# A nanobody against the helical face of Gar-IM

The surface that this nanobody covered on Gar-IM, a protein from Lactobacillaceae, was almost entirely helical. Leucines, a valine and a tyrosine formed a hydrophobic patch, with acidic and basic side chains around it.

The target sequence: MAEENKKQEDLLELMYDFVLNPNISTNERKIGLLAKTDLEKGRYQIAVLNQIVSSFQMLAVANKGLTPESGAFYKKIYAFLVKNKSFGTNIGYVGAQASYLD

The starting nanobody: QVQLVESGGGLVQPGGSLRLSCVASGFTDSDWTIPLRGWFRQAPGKEREGLSRITLSSVVRTSYSDSVKGRFTISRDNAKNTVYLQMNSLKPEDTAVYYCARGEARPDGSVVWLYWGQGTQVTVSS

This is the structural model for those sequences.
């Protein structure tokens, strides 16, 4: 309970710093805004993180890269996901997973 | 409907302190934006000046103009739908009508202020 609340707070702090960054693109910010709202509404943390990763992977392909700030955010999300997921769960492998930008 | 009501203004001597309150009602949030409250002021004959802002969502983030940083502190009590501006070390130059506002941070990176209170007068004079 308290440990889960701390993880949620740390994740949301990271996401707010990202979405308030003036140097990211509109589509990068939209991903962050939708994902933080999902977390605030109680969506399962690992599912949100996976959707963030898939969203940025798809956006990076479409735009031939990400802004440096979004790349840094992506790496932090990926590290958080690796640290906090169960073994055997795919990370960043998103075959059927929808993007936040769909 | 959205209403914003400021209170706590008045006459104070230089070096003194005041705490402004702004009670809000009747608004809903969008999934695409971060809701914000802000404090502004306008002295006679001058343009309105932004002083401070605070997020209303789960994570608190604040910012201040250089003119008030270190002297003014914004805070919130979401259970009461109220934001505060603690004003310390007041100077005659702080004399103005103070307004609270409700706005949002948008996906394009802009902040837009959509709703405004009627204002409360602050006068700093001997």
């Amino acid at each position: 309970m308290a440990e889960e609340n701390k993880k949620q707070e740390d994740l949301l702090e990271l996401m707010y710093d990202f979405v308030l960054n003036p140097n990211i693109s509109t589509n990068e910010r939209k991903i962050g805004l939708l994902a933080k709202t999902d977390l605030e509404k109680g969506r399962y943390q690992i599912a949100v993180l996976n959707q963030i990763v898939s969203s940025f992977q798809m956006l990076a392909v479409a735009n031939k890269g990400l802004t440096p700030e979004s790349g840094a955010f992506y790496k932090k999300i990926y590290a958080f996901l690796v640290k906090n997921k169960s073994f055997g769960t795919n990370i960043g492998y998103v075959g059927a997973q929808a993007s936040y930008l769909d | 409907q959205v209403q914003l009501v400021e209170s706590g203004g008045g006459l104070v001597q230089p070096g003194g302190s005041l705490r402004l309150s702004c009670v809000a009602s009747g608004f809903t949030d969008s999934d695409w934006t971060i809701p914000l409250r802000g404090w502004f002021r306008q002295a006679p004959g001058k343009e309105r000046e932004g002083l401070s802002r605070i997020t209303l969502s789960s994570v608190v983030r604040t910012s201040y103009s250089d003119s008030v940083k270190g002297r003014f502190t914004i805070s919130r009590d979401n259970a009461k739908n109220t934001v505060y501006l603690q004003m310390n070390s007041l100077k005659p130059e702080d004399t103005a009508v103070y307004y609270c506002a409700r706005g949002e941070a948008r996906p394009d990176g802009s902040v837009v202020w959509l709703y405004w209170g009627q204002g409360t007068q602050v006068t700093v004079s001997s």

Residues are numbered sequentially along each chain, without an antibody numbering scheme. All structures here were predicted, and every outcome came from comparing computed interfaces, with nothing measured experimentally.

In the starting model, CDR1 lay across the hydrophobic patch and along target Lys30 to Lys41. CDR2 faced target Leu12 to Leu20 and Glu40, while CDR3 sat by target Arg29, Lys30 and Leu33. Each mutant carried a single substitution made in the best design so far.

## The CDR3 loop

The first mutant changed binder Asp108, which only grazed target Thr26 and Arg29, to Phe. Predicted affinity stood below that of the starting design. The mutant could not be placed reliably on the target, so its contacts offered no explanation, though an acid may suit the neighbourhood of Arg29 better than a ring.

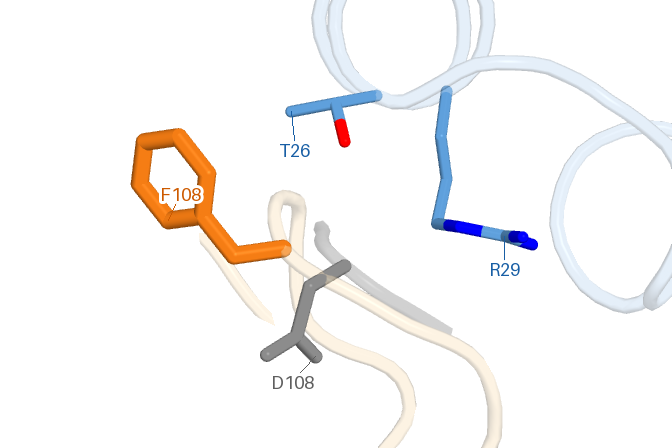
Binder Asp108 to Phe, with the old side chain in gray, the new one in orange, and target Thr26 and Arg29 in blue. Only one of the repeated predictions is pictured each time, with dashes for its possible hydrogen bonds; a bond that most other predictions lack is treated as absent in the text.

The same Asp108, at the fringe of target Thr26 and Arg29, was next changed to Tyr. Of the two, the starting design was the better predicted binder. The pose was again uncertain, and a hydroxyl apparently did not make an aromatic ring suitable here.

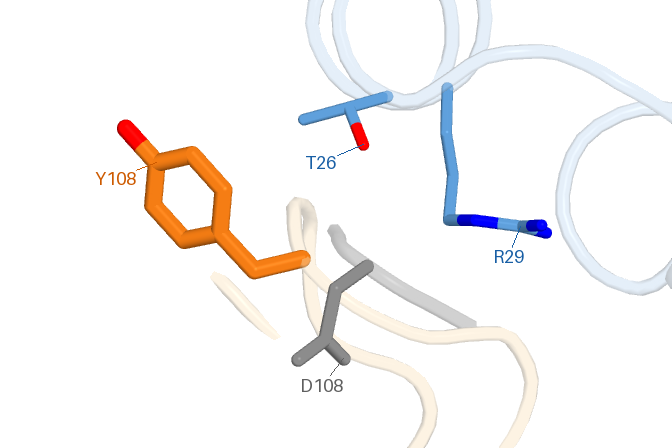
Binder Asp108 to Tyr, beside target Thr26 and Arg29.

Binder Ala105, in marginal contact with target Leu20, became Ile. The substitution greatly enhanced predicted affinity and was carried forward. Ile105 still only brushed Leu20, and binder Val59 lost its packing against target Glu13, so the contacts did not explain the gain. A larger, β-branched side chain may have steadied the loop.

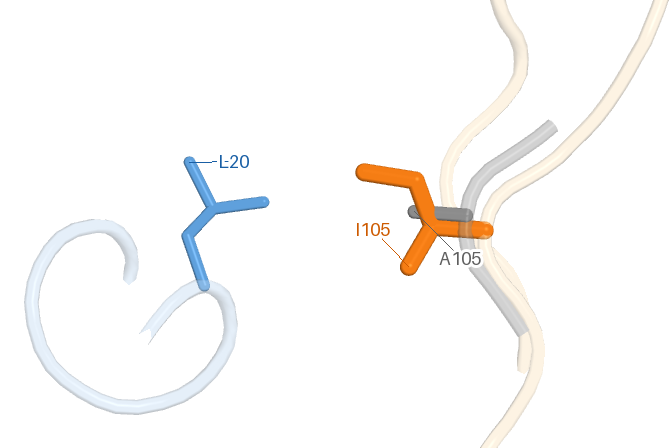
Binder Ala105 to Ile, near target Leu20.

Binder Pro107, which rested on target Leu33 and made a backbone hydrogen bond to target Arg29, was changed to Arg. Predicted affinity fell far below that of the best design so far. No dependable pose emerged, but a long, positive side chain would plausibly be unwelcome near target Arg29 and Lys30.

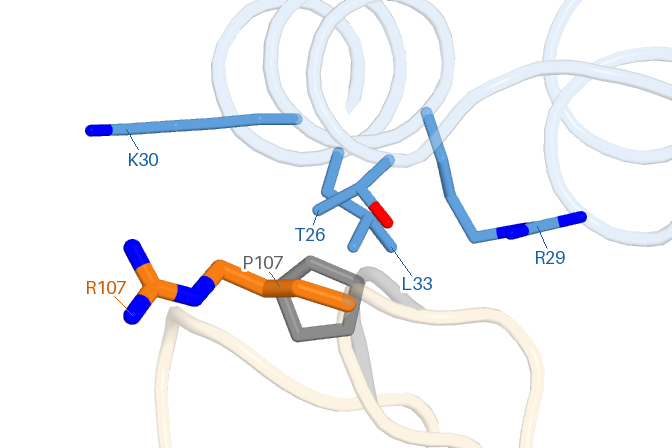
Binder Pro107 to Arg, with target Thr26, Arg29, Lys30 and Leu33.

Another mutant replaced Pro107, with those same contacts, by Thr. The design with proline was predicted to be the better binder. Thr107 kept both interactions, and binder Asp108 even gained a backbone hydrogen bond to target Arg29. The loss may therefore have come from the loop itself, whose backbone proline restrains more than threonine can.

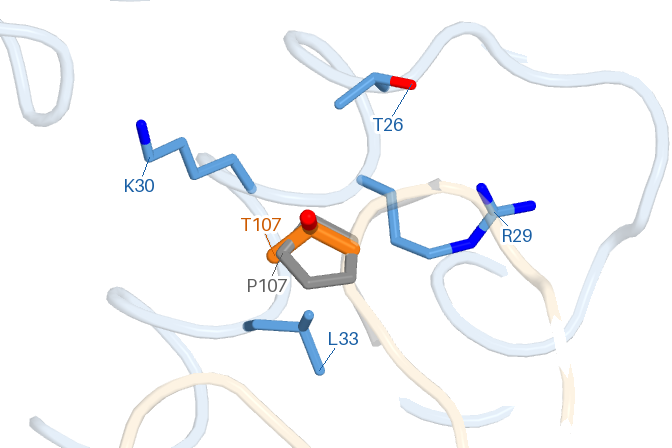
Binder Pro107 to Thr, with target Thr26, Arg29, Lys30 and Leu33.

## Aspartates facing basic target residues

In CDR1, binder Asp31 was changed to Met. The aspartate had formed a salt bridge with target Lys41 and met target Thr37 through packing and a backbone hydrogen bond. The substitution reduced predicted affinity. Met31 lay against target Leu34 and Thr37, and binder Pro107 gained contact with target Lys30, but both polar interactions were gone. The added packing presumably did not repay their combined loss.

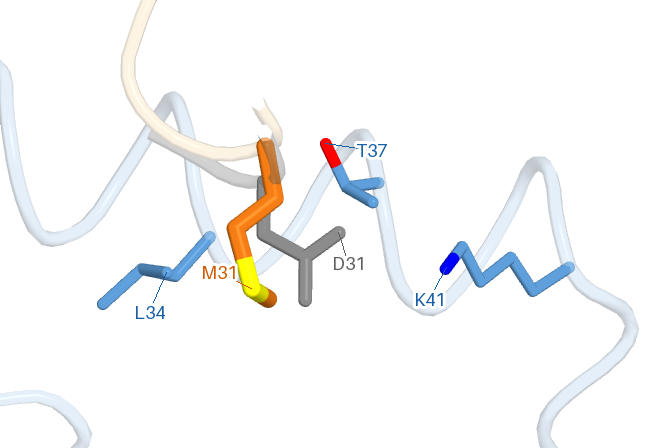
Binder Asp31 to Met, with target Leu34, Thr37 and Lys41.

Back in CDR3, binder Asp108, lightly touching target Thr26 and Arg29, became Trp. Computed affinity stood far below that of the best design so far, and the pose was unreliable. All three aromatics had fared worse than aspartate, the largest by the most, suggesting that this polar edge tolerated bulky rings poorly.

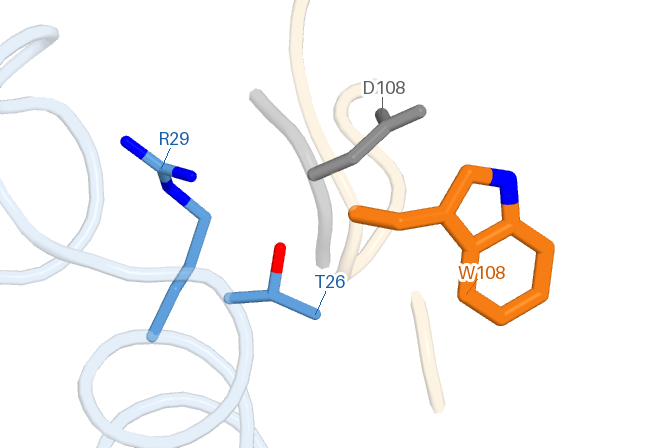
Binder Asp108 to Trp, beside target Thr26 and Arg29.

## CDR2 at target Tyr16 and Glu40

Binder Ser58, which sat against target Glu40 and hydrogen-bonded to it, was changed to Tyr. Of the two, the best design so far remained the better predicted binder. Tyr58 packed against target Glu9, Leu12 and Glu40, with its hydrogen bond now going to Glu9. The long side chain reached more of the target but perhaps seated the loop less well.

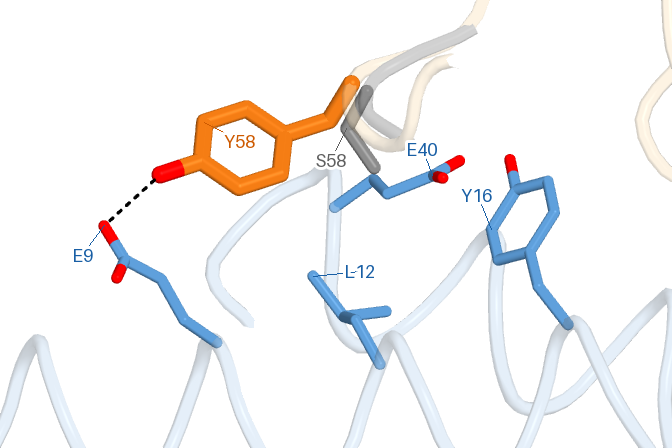
Binder Ser58 to Tyr, among target Glu9, Leu12, Tyr16 and Glu40.

Next door, binder Ser57, which touched and hydrogen-bonded to target Tyr16, became Gly. The substitution enhanced predicted affinity and was kept alongside Ile105. Gly57 itself scarcely met target Tyr16 and Glu40, but binder Ser58 gained a backbone hydrogen bond to Tyr16. Binder Ile34 and Val59 also picked up packing against target Val19 and Glu13, respectively. Glycine's small size and backbone freedom probably let its neighbours settle closer.

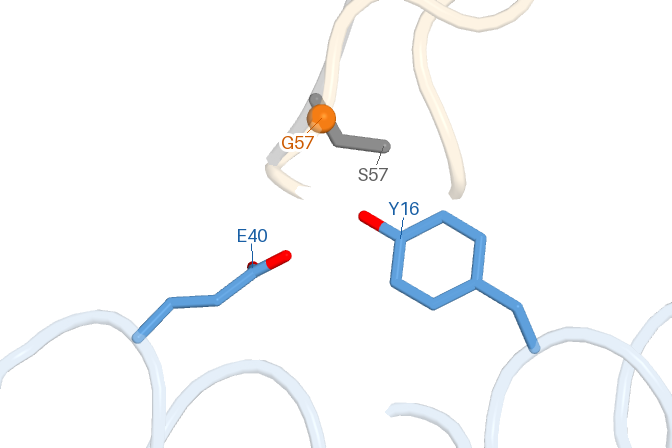
Binder Ser57 to Gly, with target Tyr16 and Glu40.

## CDR1 and the hydrophobic patch

Binder Asp31, still engaged with target Thr37 and Lys41, was changed to Trp. Predicted affinity stood about level with that of the best design so far, and Asp was retained. Trp31 kept the backbone hydrogen bond to Thr37 and spread over target Thr37, Asp38 and Lys41. The salt bridge thus seemed replaceable when there was broad packing and the backbone bond, which Met had lost, survived.

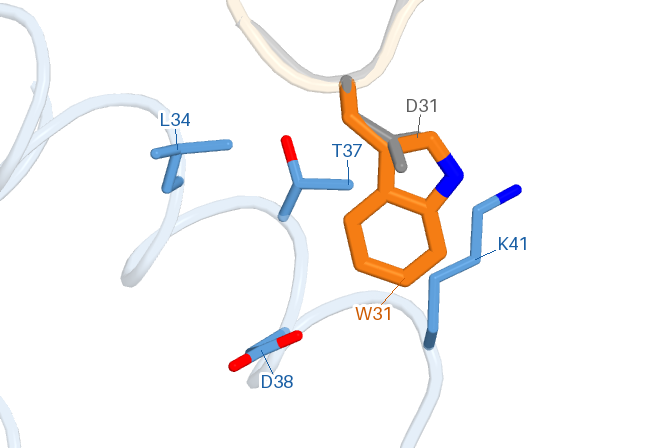
Binder Asp31 to Trp, with target Leu34, Thr37, Asp38 and Lys41.

Binder Ile34, nestled among target Tyr16, Val19, Leu20, Leu33 and Lys36, became Leu. The design with isoleucine was by far the better predicted binder. The mutant had no trustworthy pose. Since the two residues are similarly hydrophobic isomers, the position of the branch probably mattered to the fit.

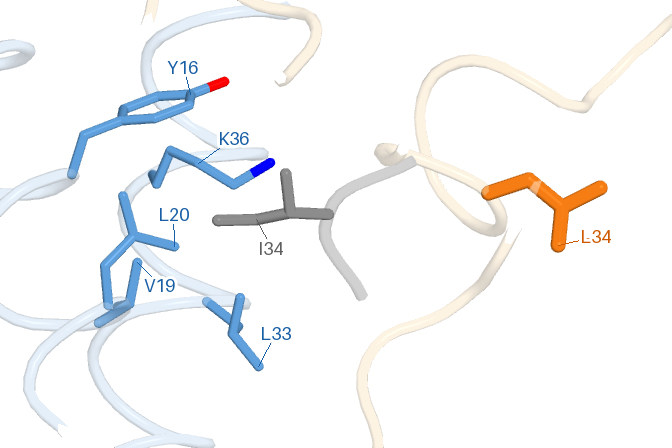
Binder Ile34 to Leu, laid onto the earlier design's pose, with target Tyr16, Val19, Leu20, Leu33 and Lys36.

Ile34, in that same cluster, was then changed to Thr. The substitution sharply reduced predicted affinity and left the binding geometry uncertain. Threonine keeps the β-branch but is shorter and polar. Taken with the leucine mutant, this suggested that the patch needed both the shape and the hydrophobic bulk of isoleucine.

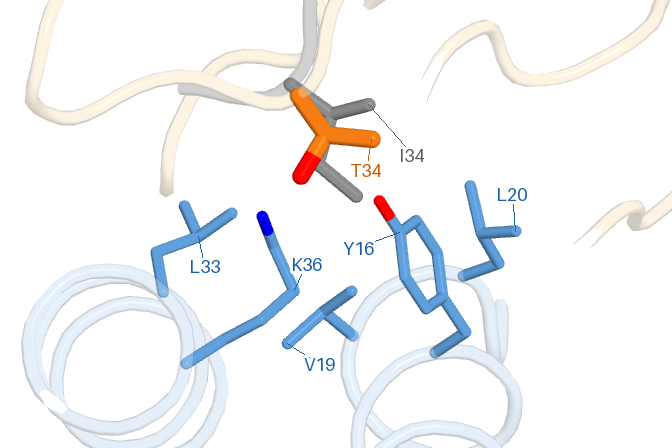
Binder Ile34 to Thr, with target Tyr16, Val19, Leu20, Leu33 and Lys36.

## The charged flanks

Binder Arg61, which formed salt bridges with target Glu13 and Asp17 and leaned on target Leu20, was changed to Asp. Modelled affinity dropped below that of the best design so far. Asp61 still touched Leu20, but the salt bridges disappeared, as did packing between binder Ile105 and that leucine. Reversing the charge opposite an acidic surface was the likely cost.

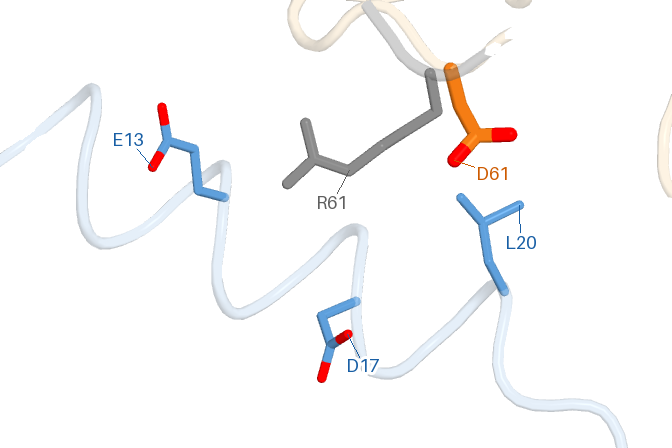
Binder Arg61 to Asp, facing target Glu13, Asp17 and Leu20.

Binder Pro107 to Arg was tried again, now with Gly57 present and the proline still contacting target Arg29 and Leu33. The best design so far was much the better predicted binder. This time the contacts were interpretable: Arg107 kept the backbone hydrogen bond to Arg29 but left Leu33 to lie against target Lys30. Repulsion between these like charges probably added to the cost of losing proline.

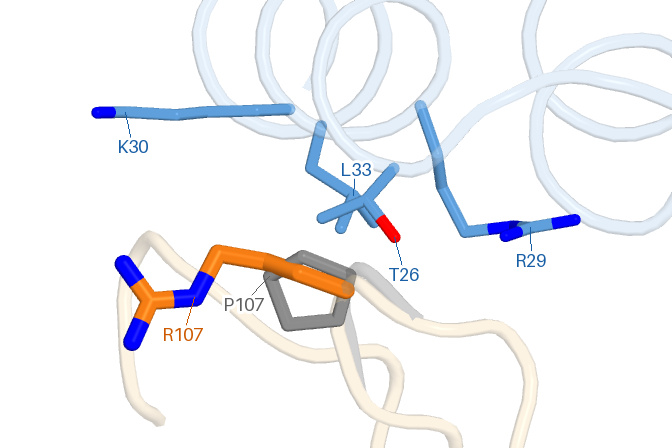
Binder Pro107 to Arg, with target Thr26, Arg29, Lys30 and Leu33.

Binder Arg61, paired with target Glu13 and Asp17 and touching Leu20, next became Phe. The substitution greatly reduced computed affinity, and no convincing pose was found. With Asp and Phe both worse, the position seemed to need a positive charge, for which hydrophobicity near Leu20 was no substitute.

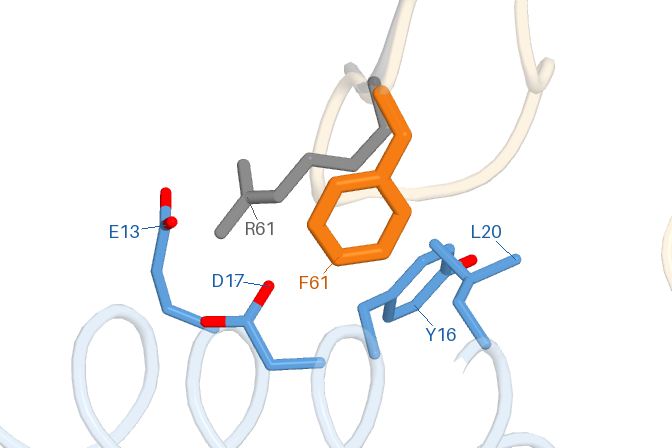
Binder Arg61 to Phe, laid onto the earlier design's pose, with target Glu13, Tyr16, Asp17 and Leu20.

## CDR1 along target Lys30 to Lys36

Binder Trp32, which lay against target Leu34, was changed to Asp. Predicted affinity rose above that of the best design so far, and Asp32 was carried forward with Gly57 and Ile105. It packed against target Lys30 and Leu34, while binder Thr33 gained a backbone hydrogen bond to target Lys36. The smaller residue may have let the backbone approach, and its charge may have suited Lys30, although no salt bridge appeared.

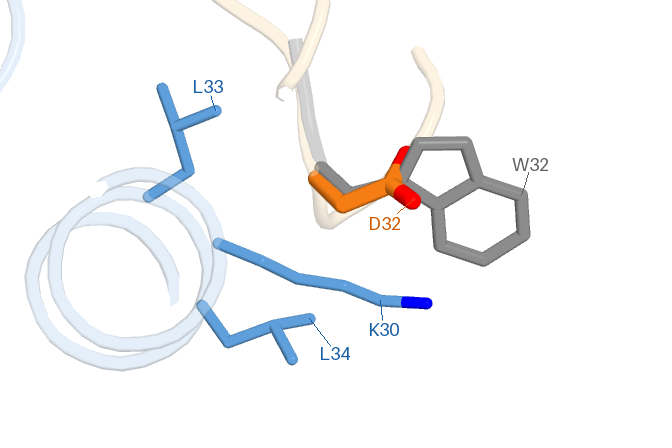
Binder Trp32 to Asp, with target Lys30, Leu33 and Leu34.

Binder Thr33, whose contact was that backbone bond to target Lys36, became Val. Neither design was clearly the better predicted binder, so Thr stayed. Val33 made the same bond. The two side chains are similar in shape, and the hydroxyl apparently mattered little to a main-chain interaction.

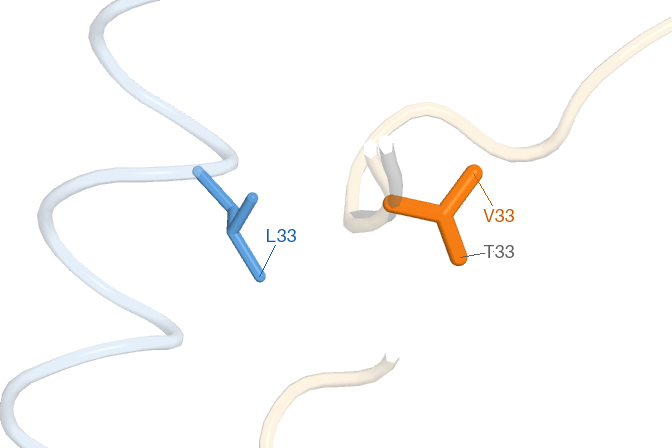
Binder Thr33 to Val, near target Leu33.

## CDR2 near target Leu12

Binder Val59, packed against target Leu12, Glu13 and Tyr16, was changed to Thr. The substitution strongly reduced predicted affinity. Thr59 held on to Tyr16 alone, and the bond from binder Thr33 to target Lys36 was lost. Unlike position 33, this site appeared to work through its side chain, so trading a methyl for a hydroxyl probably spoiled a hydrophobic fit.

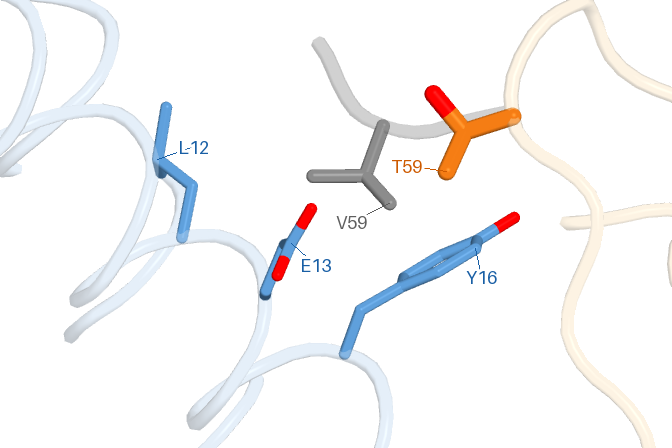
Binder Val59 to Thr, with target Leu12, Glu13 and Tyr16.

Binder Ser58 was changed to His. By now the serine made backbone hydrogen bonds to target Tyr16 and Glu40, besides its packing and side-chain bond with Glu40. Predicted affinity stood about level with that of the best design so far, and Ser was retained. His58 preserved the backbone bonds and packed against target Leu12 and Glu40, while binder Ile34 gained contact with target Lys36. That packing may have offset the lost side-chain bond.

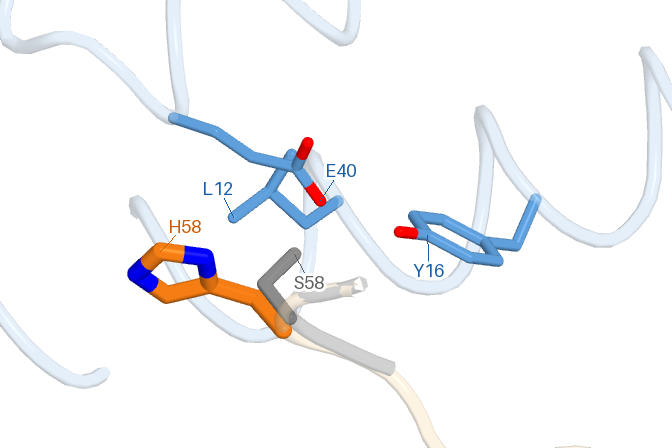
Binder Ser58 to His, with target Leu12, Tyr16 and Glu40.

## The interface as a whole

The best design overall combined Trp32 to Asp, Ser57 to Gly and Ala105 to Ile. It was predicted to bind far better than the start, and its interface was modelled with confidence.

Its sequence: QVQLVESGGGLVQPGGSLRLSCVASGFTDSDDTIPLRGWFRQAPGKEREGLSRITLGSVVRTSYSDSVKGRFTISRDNAKNTVYLQMNSLKPEDTAVYYCARGEIRPDGSVVWLYWGQGTQVTVSS

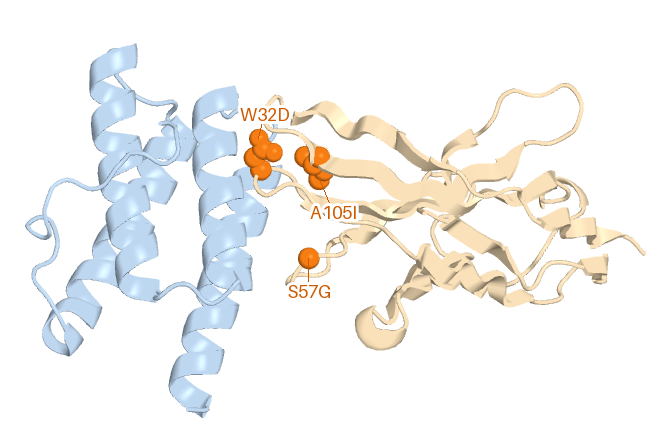
The whole final complex, with the target in pale blue, the binder in pale orange and the side chains that differ from the start as orange spheres.

The predictions favored a binder anchored by closely fitting aliphatic side chains: Ile34 on target Tyr16, Val19, Leu20 and Leu33, and Val59 on target Leu12, Glu13 and Tyr16. Around these they favored complementary charge, with binder Arg61 opposite target Glu13 and Asp17, and a small acidic residue at 32 near target Lys30. They also preferred binder Gly57, Ile105 and Pro107, probably for their influence on loop shape.

Binder positions 31, 33 and 58 were more permissive, accepting Trp, Val and His, respectively, with their backbone hydrogen bonds intact, although Met at 31 and Tyr at 58 fared worse. The changes to avoid, on these predictions, were aromatic rings at 108, replacement of Pro107 (especially by Arg), loss of the positive charge at 61, and even modest alterations to the shape or polarity of the anchors, such as Leu or Thr at 34 and Thr at 59.